# Shaping a minibinder to an HxlR family transcriptional regulator

The binder covers a largely helical surface of an HxlR family transcriptional regulator from Paenibacillus. Exposed hydrophobic side chains lie among charged ones, and a short glycine loop leaves the backbone accessible.

Target sequence: MTTAKSSNNYIPKTPLTIECNVEKTLEVLGGKWAFLVLRELFDGTQRFGALQRKITNVSPRALTSTLRHLEEHGVLERHVFPTVPVTVEYSLTPKGEDLHQILKEMKLWSAKWT

Starting binder, 72 residues in three helices: MPEPTPRDREAFRRFLAAIDSPDEVFLEALKEFIVRMLAKKWRDATPEERRRFLERYEGFGVTEEDFERALQ

Modelled complex:
Amino acid sequence: MTTAKSSNNYIPKTPLTIECNVEKTLEVLGGKWAFLVLRELFDGTQRFGALQRKITNVSPRALTSTLRHLEEHGVLERHVFPTVPVTVEYSLTPKGEDLHQILKEMKLWSAKWT
Amino acid sequence: MPEPTPRDREAFRRFLAAIDSPDEVFLEALKEFIVRMLAKKWRDATPEERRRFLERYEGFGVTEEDFERALQ
Repeated sequence: MTTAKSSNNYIPKTPLTIECNVEKTLEVLGGKWAFLVLRELFDGTQRFGALQRKITNVSPRALTSTLRHLEEHGVLERHVFPTVPVTVEYSLTPKGEDLHQILKEMKLWSAKWT
Repeated sequence: MPEPTPRDREAFRRFLAAIDSPDEVFLEALKEFIVRMLAKKWRDATPEERRRFLERYEGFGVTEEDFERALQ
């Protein structure tokens, strides 16, 4: 009776470069629409229709796929409220907000030192 | 580990500066940054590896022409 399964596929890369970190981030994001979704969510919780209106030329299918992908990778979460009609909202997780803070710090550093 | 060139740093800076720009400007800056990040790997890649790069970054709109332009 052994139910313990240790599946540790993560192996820390040392040393890491900015190039390696960016590639890992791109894998989590999955495509260009993810960046635009994240950027809108940096301003707070959004509904599907709002995202679609704010993101130029994204199709509902592409947006749905992007939101699902980001949810699966723990970057955003979906909240369903029992209103009539049902309300669905998307917001950043702590993981997603960390990306926001990293970009803000990089912009500040770049502005100061370049 | 390749050292970033002045062009690489400029592409990164433009990407960061574009985060508040209109969608099309931001996405173009993002694509340029990705292409610069991978340019040396592309240059040294076999045809099979190049095909894998294009597949991996298809969602970002990266094309063979983008790499060729970056290596000029």

All structures and binding effects here are computed, and none has been tested by experiment. Each mutant is compared with the working design, the best so far, which changes only when a mutant improves on it.

## F60->L

F60->L is predicted to reduce binding. In binder helix 3, F60 lies against target L26, F35 and the G30–K32 stretch. With leucine, no reliable binding pose emerges, suggesting that the smaller side chain covers this patch poorly. F60 stays.

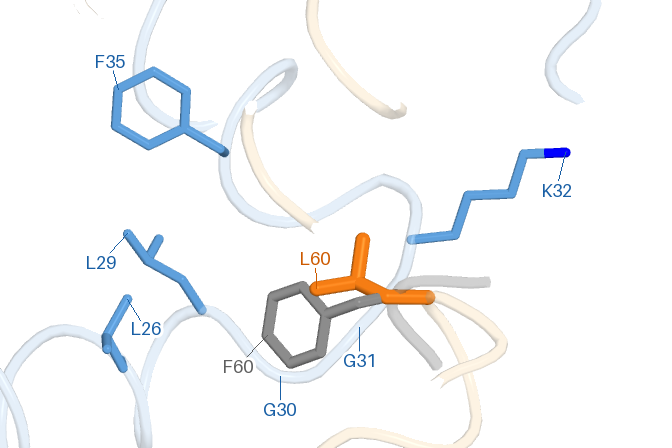
F60->L beside target L26, G30, G31 and F35, with the old side chain gray, the new one orange and target residues blue. Throughout, dashed lines are the polar contacts of just the one model drawn; a bond that most other predictions lack is treated as absent in the text.

## I19->F

After I19->F, the binder is expected to hold the target more tightly. This helix 1 position keeps its backbone hydrogen bond to target R39 and its contact with L103, but trades packing on K107 for R39 and F42. A flat ring plausibly suits these arginine and aromatic neighbors. F19 joins the working design.

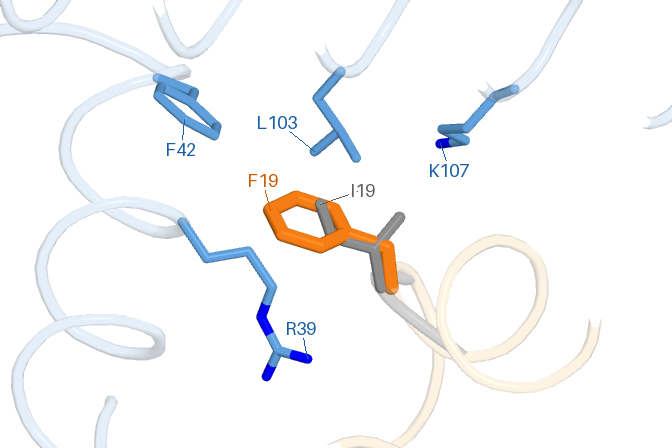
I19->F among target R39, F42, L103 and K107.

## F19->A + L38->A + F60->L

For F19->A + L38->A + F60->L, the model expects binding to fall sharply, and finds no dependable pose. Side chains shrink in all three binder helices, including L38, which rests against target E23. F60->L was already unfavorable alone, so the cost of either alanine is unknown. The mutant is discarded.

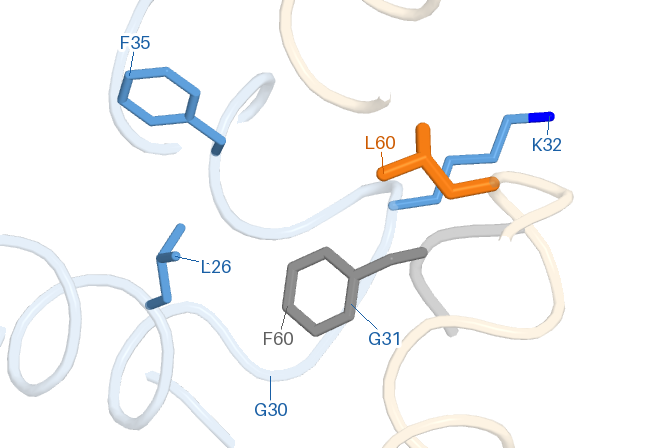
F60->L near target L26, G31 and F35.

## F60->Y

Owing to F60->Y, the predicted complex strengthens greatly. Tyrosine preserves the ring's packing on target L26, G30, G31 and F35, touches K32, and adds hydrogen bonds to the backbone of L26 and G31. Its hydroxyl probably makes the difference, satisfying polar backbone atoms that phenylalanine can only cover. Y60 is carried forward.

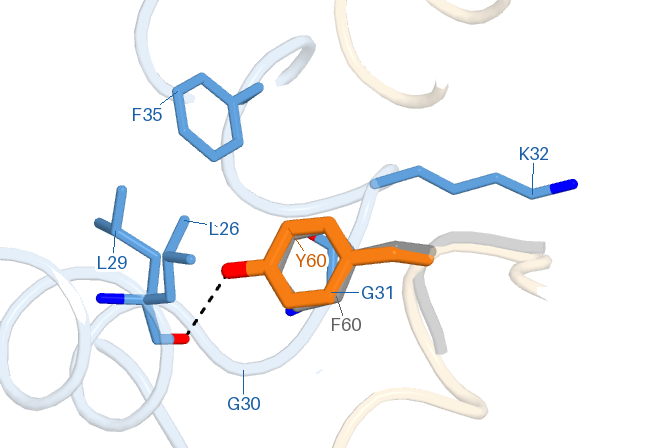
F60->Y against target L26, G30, G31 and F35.

## D23->Y

The D23->Y mutant greatly reduces predicted binding. In binder helix 2, D23 forms a salt bridge with target R39 and hydrogen bonds to the side chain and backbone of T56. Tyrosine retains only the packing on L36, and binder M37 and L38 lose contacts too. The ring seems unable to replace those polar links, and D23 stays.

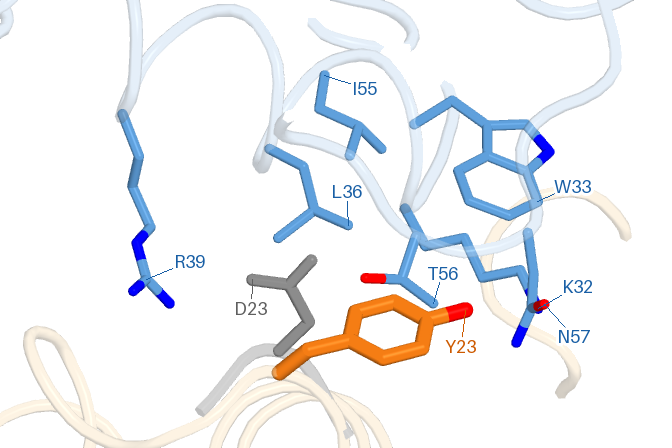
D23->Y near target L36, R39 and T56.

## R13->E + F19->L + Y60->F

After R13->E + F19->L + Y60->F, the modeled hold is far looser, with no credible pose. The binder reverses a charge beside target T114, loses the ring against F42 and gives up the hydroxyl at position 60. The last two undo features favored earlier, though their shares cannot be separated. None is kept.

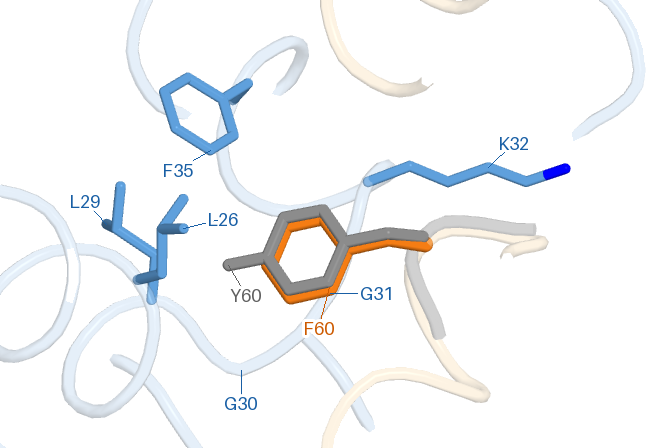
Y60->F beside target L26, G31 and F35.

## M1->Q + F15->L + D23->S

For M1->Q + F15->L + D23->S, binding is expected to fall steeply. Binder position 1 remains free of steady contacts, while L15 loses the phenylalanine's packing on target F35. S23 hydrogen bonds to target R39 but lacks the salt bridge and the links to T56. Either shortened side chain could be responsible, and the mutant is dropped.

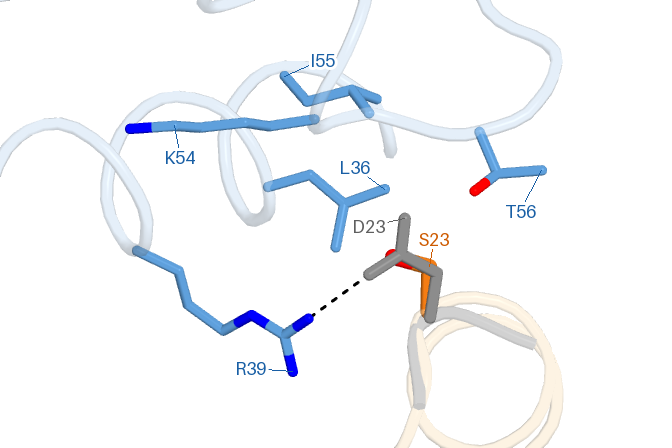
D23->S near target L36, R39 and T56.

## M1->P

With M1->P, the predicted complex stays about as stable as before. Proline at the binder's N-terminus touches target L16, where methionine had no steady partner. A contact at a potentially mobile chain end may be worth little. The working design is unchanged.

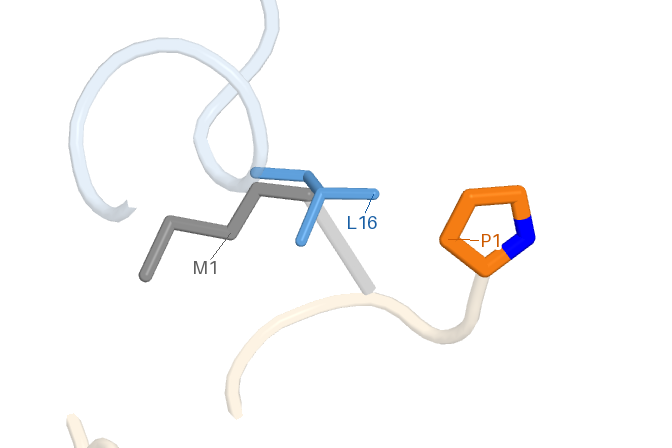
M1->P near target L16, with the old binder laid onto the new pose.

## M1->P + D23->Q + M37->L

M1->P + D23->Q + M37->L improves predicted binding. Binder Q23 gives up the salt bridge to target R39, but its longer, neutral side chain keeps the hydrogen bonds to T56 and adds packing on I55. L37, in helix 2, touches target V22 as methionine did, and P1 has no steady contact. Since proline alone changed little, the other substitutions are likelier contributors. All three are adopted.

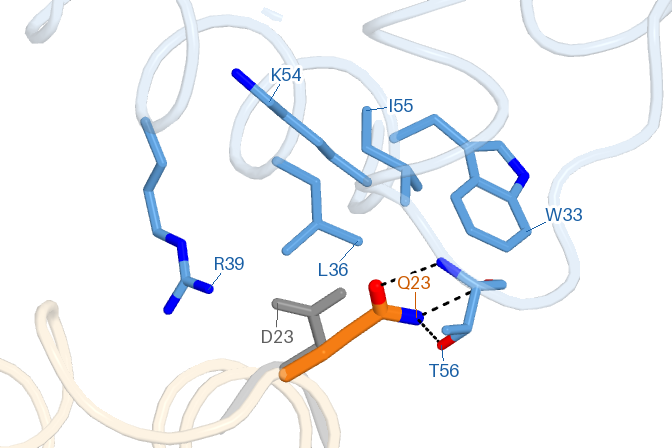
D23->Q among target L36, R39, I55 and T56.

## F12->L + I34->Y + L37->A

After F12->L + I34->Y + L37->A, the binder is predicted to hold on much more loosely. In helix 1, L12 only grazes target M106, on which phenylalanine rested. In helix 2, Y34 reaches target F35 as well as L26, and A37 still touches V22. Lost bulk at 12 or 37, or crowding at 34, might outweigh the added contact. The mutant is set aside.

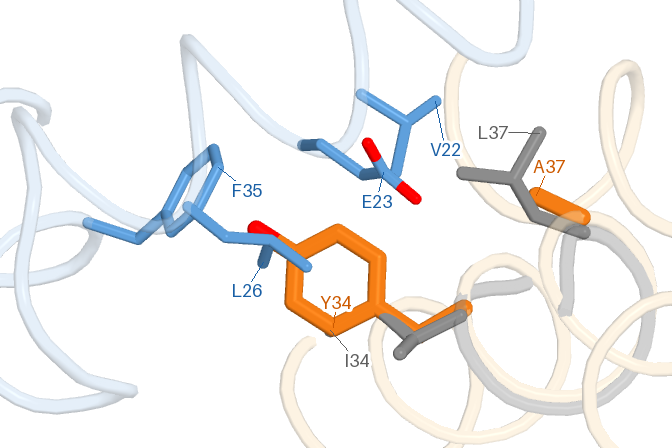
L37->A and I34->Y facing target V22, L26 and F35.

## F12->I + A18->Y + F19->W

For F12->I + A18->Y + F19->W, the model expects binding to fall. Binder W19 keeps the phenylalanine's contacts and adds target F35, but Y18 finds no steady partner and I12 scarcely reaches M106. Weakened packing at position 12 recurs here, although it is again not isolated. None is retained.

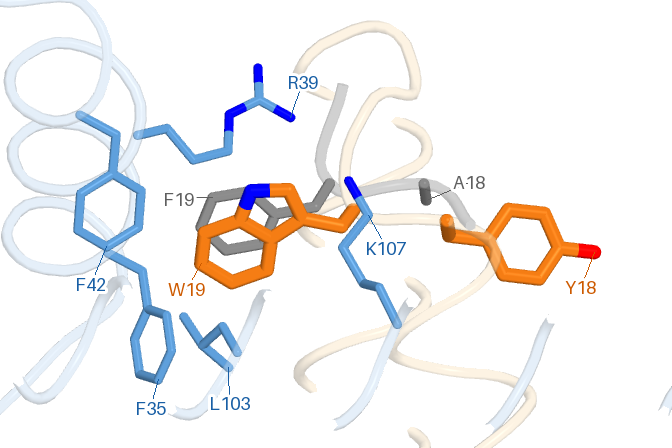
F19->W and A18->Y near target F35, R39, F42 and L103.

## L27->V

With L27->V, the modeled complex holds much as before. Both side chains pack from binder helix 2 onto target K32 and L36, so the smaller hydrophobic group appears sufficient. L27 remains in the working design.

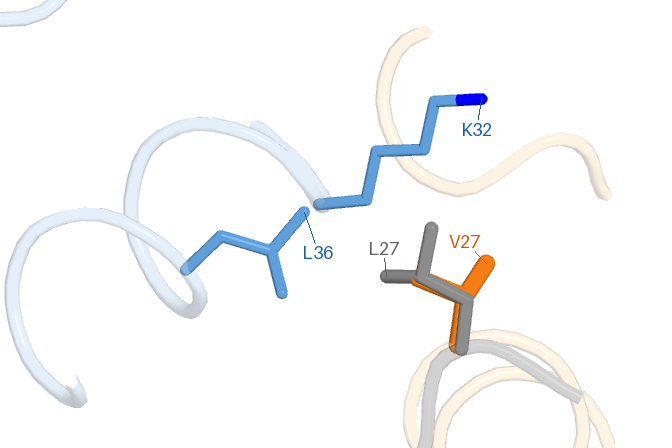
L27->V against target K32 and L36.

## Q23->L

Q23->L greatly reduces predicted binding and leaves the pose uncertain. Leucine could in principle pack against target L36 and I55, but cannot make the side-chain hydrogen bonds that glutamine offers T56. As with tyrosine, hydrophobic bulk seems a poor replacement for them. Q23 stays.

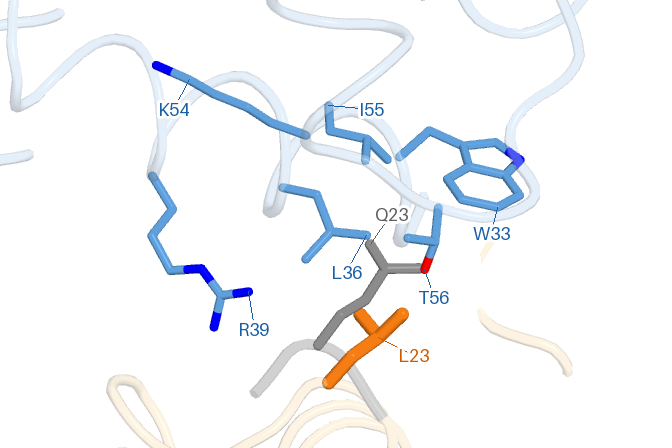
Q23->L near target L36, I55 and T56.

## L27->V + I34->V + R56->K

After L27->V + I34->V + R56->K, the computed hold is tighter. Binder V27 still packs on target K32 and L36, V34 on L26, and K56 in helix 3 preserves the salt bridge to E27. Nearby, binder Y57 leaves target L26 to hydrogen bond with E27, and binder L37 gains contact with E23. Smaller side chains may let the helices settle better, but no single substitution can be credited. All three enter the working design.

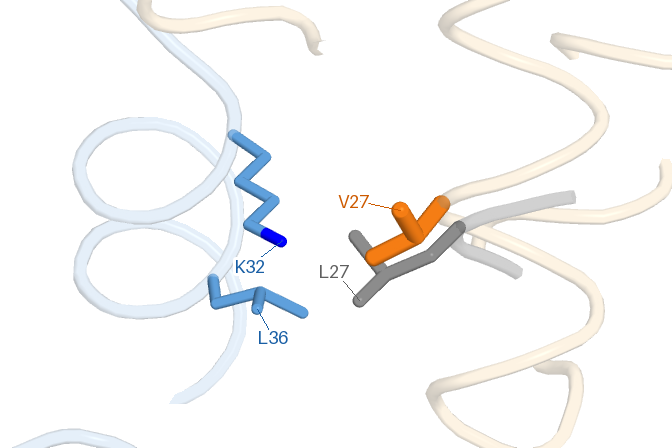
L27->V beside target K32 and L36.

## R13->M + G59->Y + Y60->M

For R13->M + G59->Y + Y60->M, expected binding falls sharply and no trustworthy pose remains. Binder R13 only brushes target S110 and T114, whereas G59 makes a backbone hydrogen bond with K32. A ring at 59 may obstruct that close approach, while methionine at 60 lacks both ring and hydroxyl. The mutant is rejected.

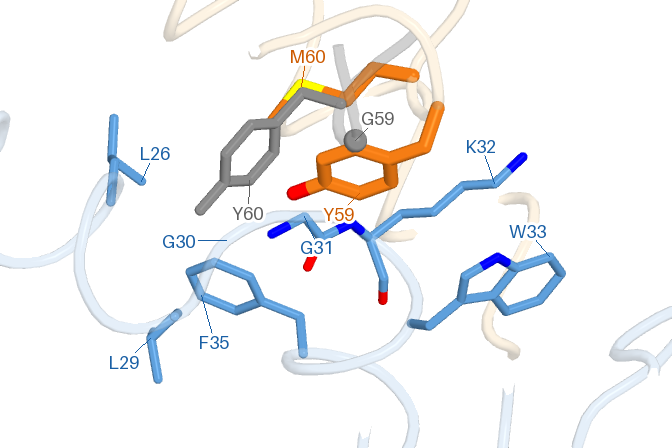
Y60->M and G59->Y near target L26, G31 and K32, with the mutant laid onto the earlier design's pose.

## V27->T + K56->R + Y60->F

Owing to V27->T + K56->R + Y60->F, the predicted complex weakens greatly. The binder's packing contacts and its salt bridge to target E27 persist, but the hydrogen bond from position 60 to the L26 backbone disappears. This fits the earlier gain from tyrosine, though polar threonine beside target L36 or the restored arginine may also contribute. None is adopted.

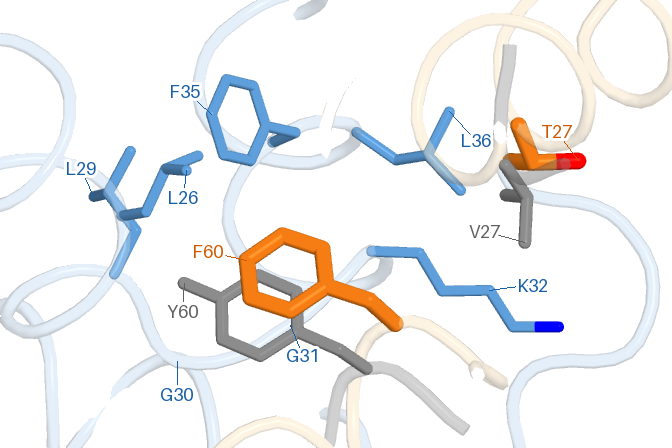
Y60->F and V27->T near target L26, K32, F35 and L36.

## F53->L

F53->L does essentially nothing to predicted binding. Neither side chain at this binder helix 3 position touches the target steadily, which probably explains the tolerance. F53 is retained.

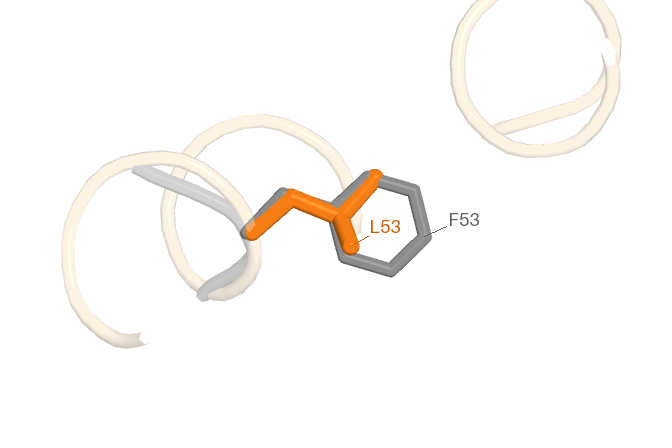
F53->L, with no target residue close enough to be drawn.

## L30->E + K56->N + Y60->W

After L30->E + K56->N + Y60->W, the binder's predicted hold is far looser. E30, in helix 2, puts a charge against target F35 and loses K32. N56 exchanges the E27 salt bridge for backbone bonding to K32 and contact with G31. W60 touches only K32, abandoning the tyrosine's site. Binder K41 picks up target E27, but the rearrangement apparently cannot compensate. The mutant is discarded.

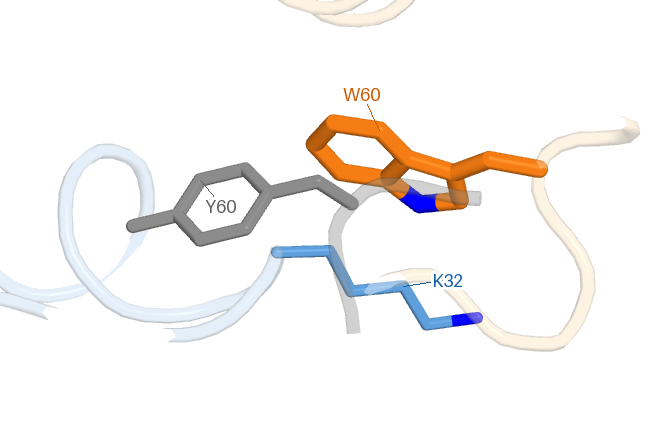
Y60->W beside target K32, with the old binder laid onto the new pose.

## L30->F

For L30->F, the model expects a large fall in binding. The ring keeps contact with target F35 but loses K32, and the pose shifts. Binder F15, V27 and V34 lose packing on target F35, K32 and L26, respectively. Although binder K41 and Y60 find new partners, phenylalanine appears too bulky for the original fit. L30 stays.

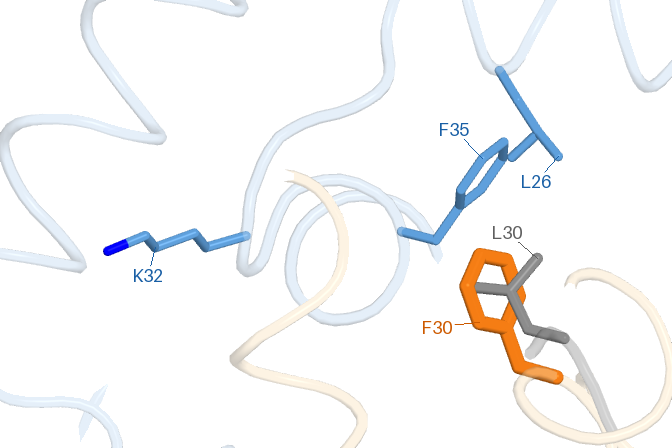
L30->F among target L26, K32 and F35.

## The final design

The best design carries M1->P + I19->F + D23->Q + L27->V + I34->V + M37->L + R56->K + F60->Y. It is predicted to bind far better than the starting binder, with a confidently modeled interface.

Final sequence: PPEPTPRDREAFRRFLAAFDSPQEVFVEALKEFVVRLLAKKWRDATPEERRRFLEKYEGYGVTEEDFERALQ

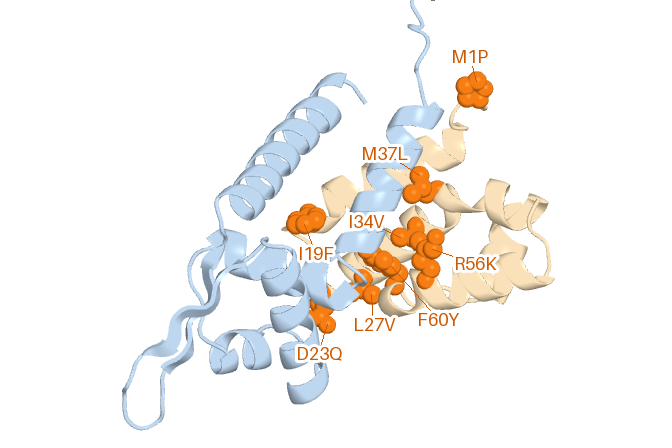
The final complex, with the target pale blue, the binder pale orange and side chains that differ from the start as orange spheres.

## What this target wants from a binder

The predictions most clearly favor tyrosine at binder position 60, covering the target's glycine loop and hydrogen bonding to the L26 backbone. They also favor phenylalanine at 19, against target R39, F42 and L103, and a polar side chain at 23 that reaches target T56, with glutamine in the best design.

Between these anchors, the favored design places modest aliphatic side chains at binder 27, 30, 34 and 37, against target V22, L26, K32, F35 and L36. Binder D20, K41 and K56 pair with target K107, E23 and E27, although their charges were never changed in isolation. Evidence for keeping binder F12 on target M106, F15 on F35 and G59 beside K32 likewise comes from combined substitutions.

The predictions disfavor losing the ring or hydroxyl at binder 60, placing leucine or tyrosine at 23, and enlarging 30 to phenylalanine. Binder positions 1 and 53 appear to matter little.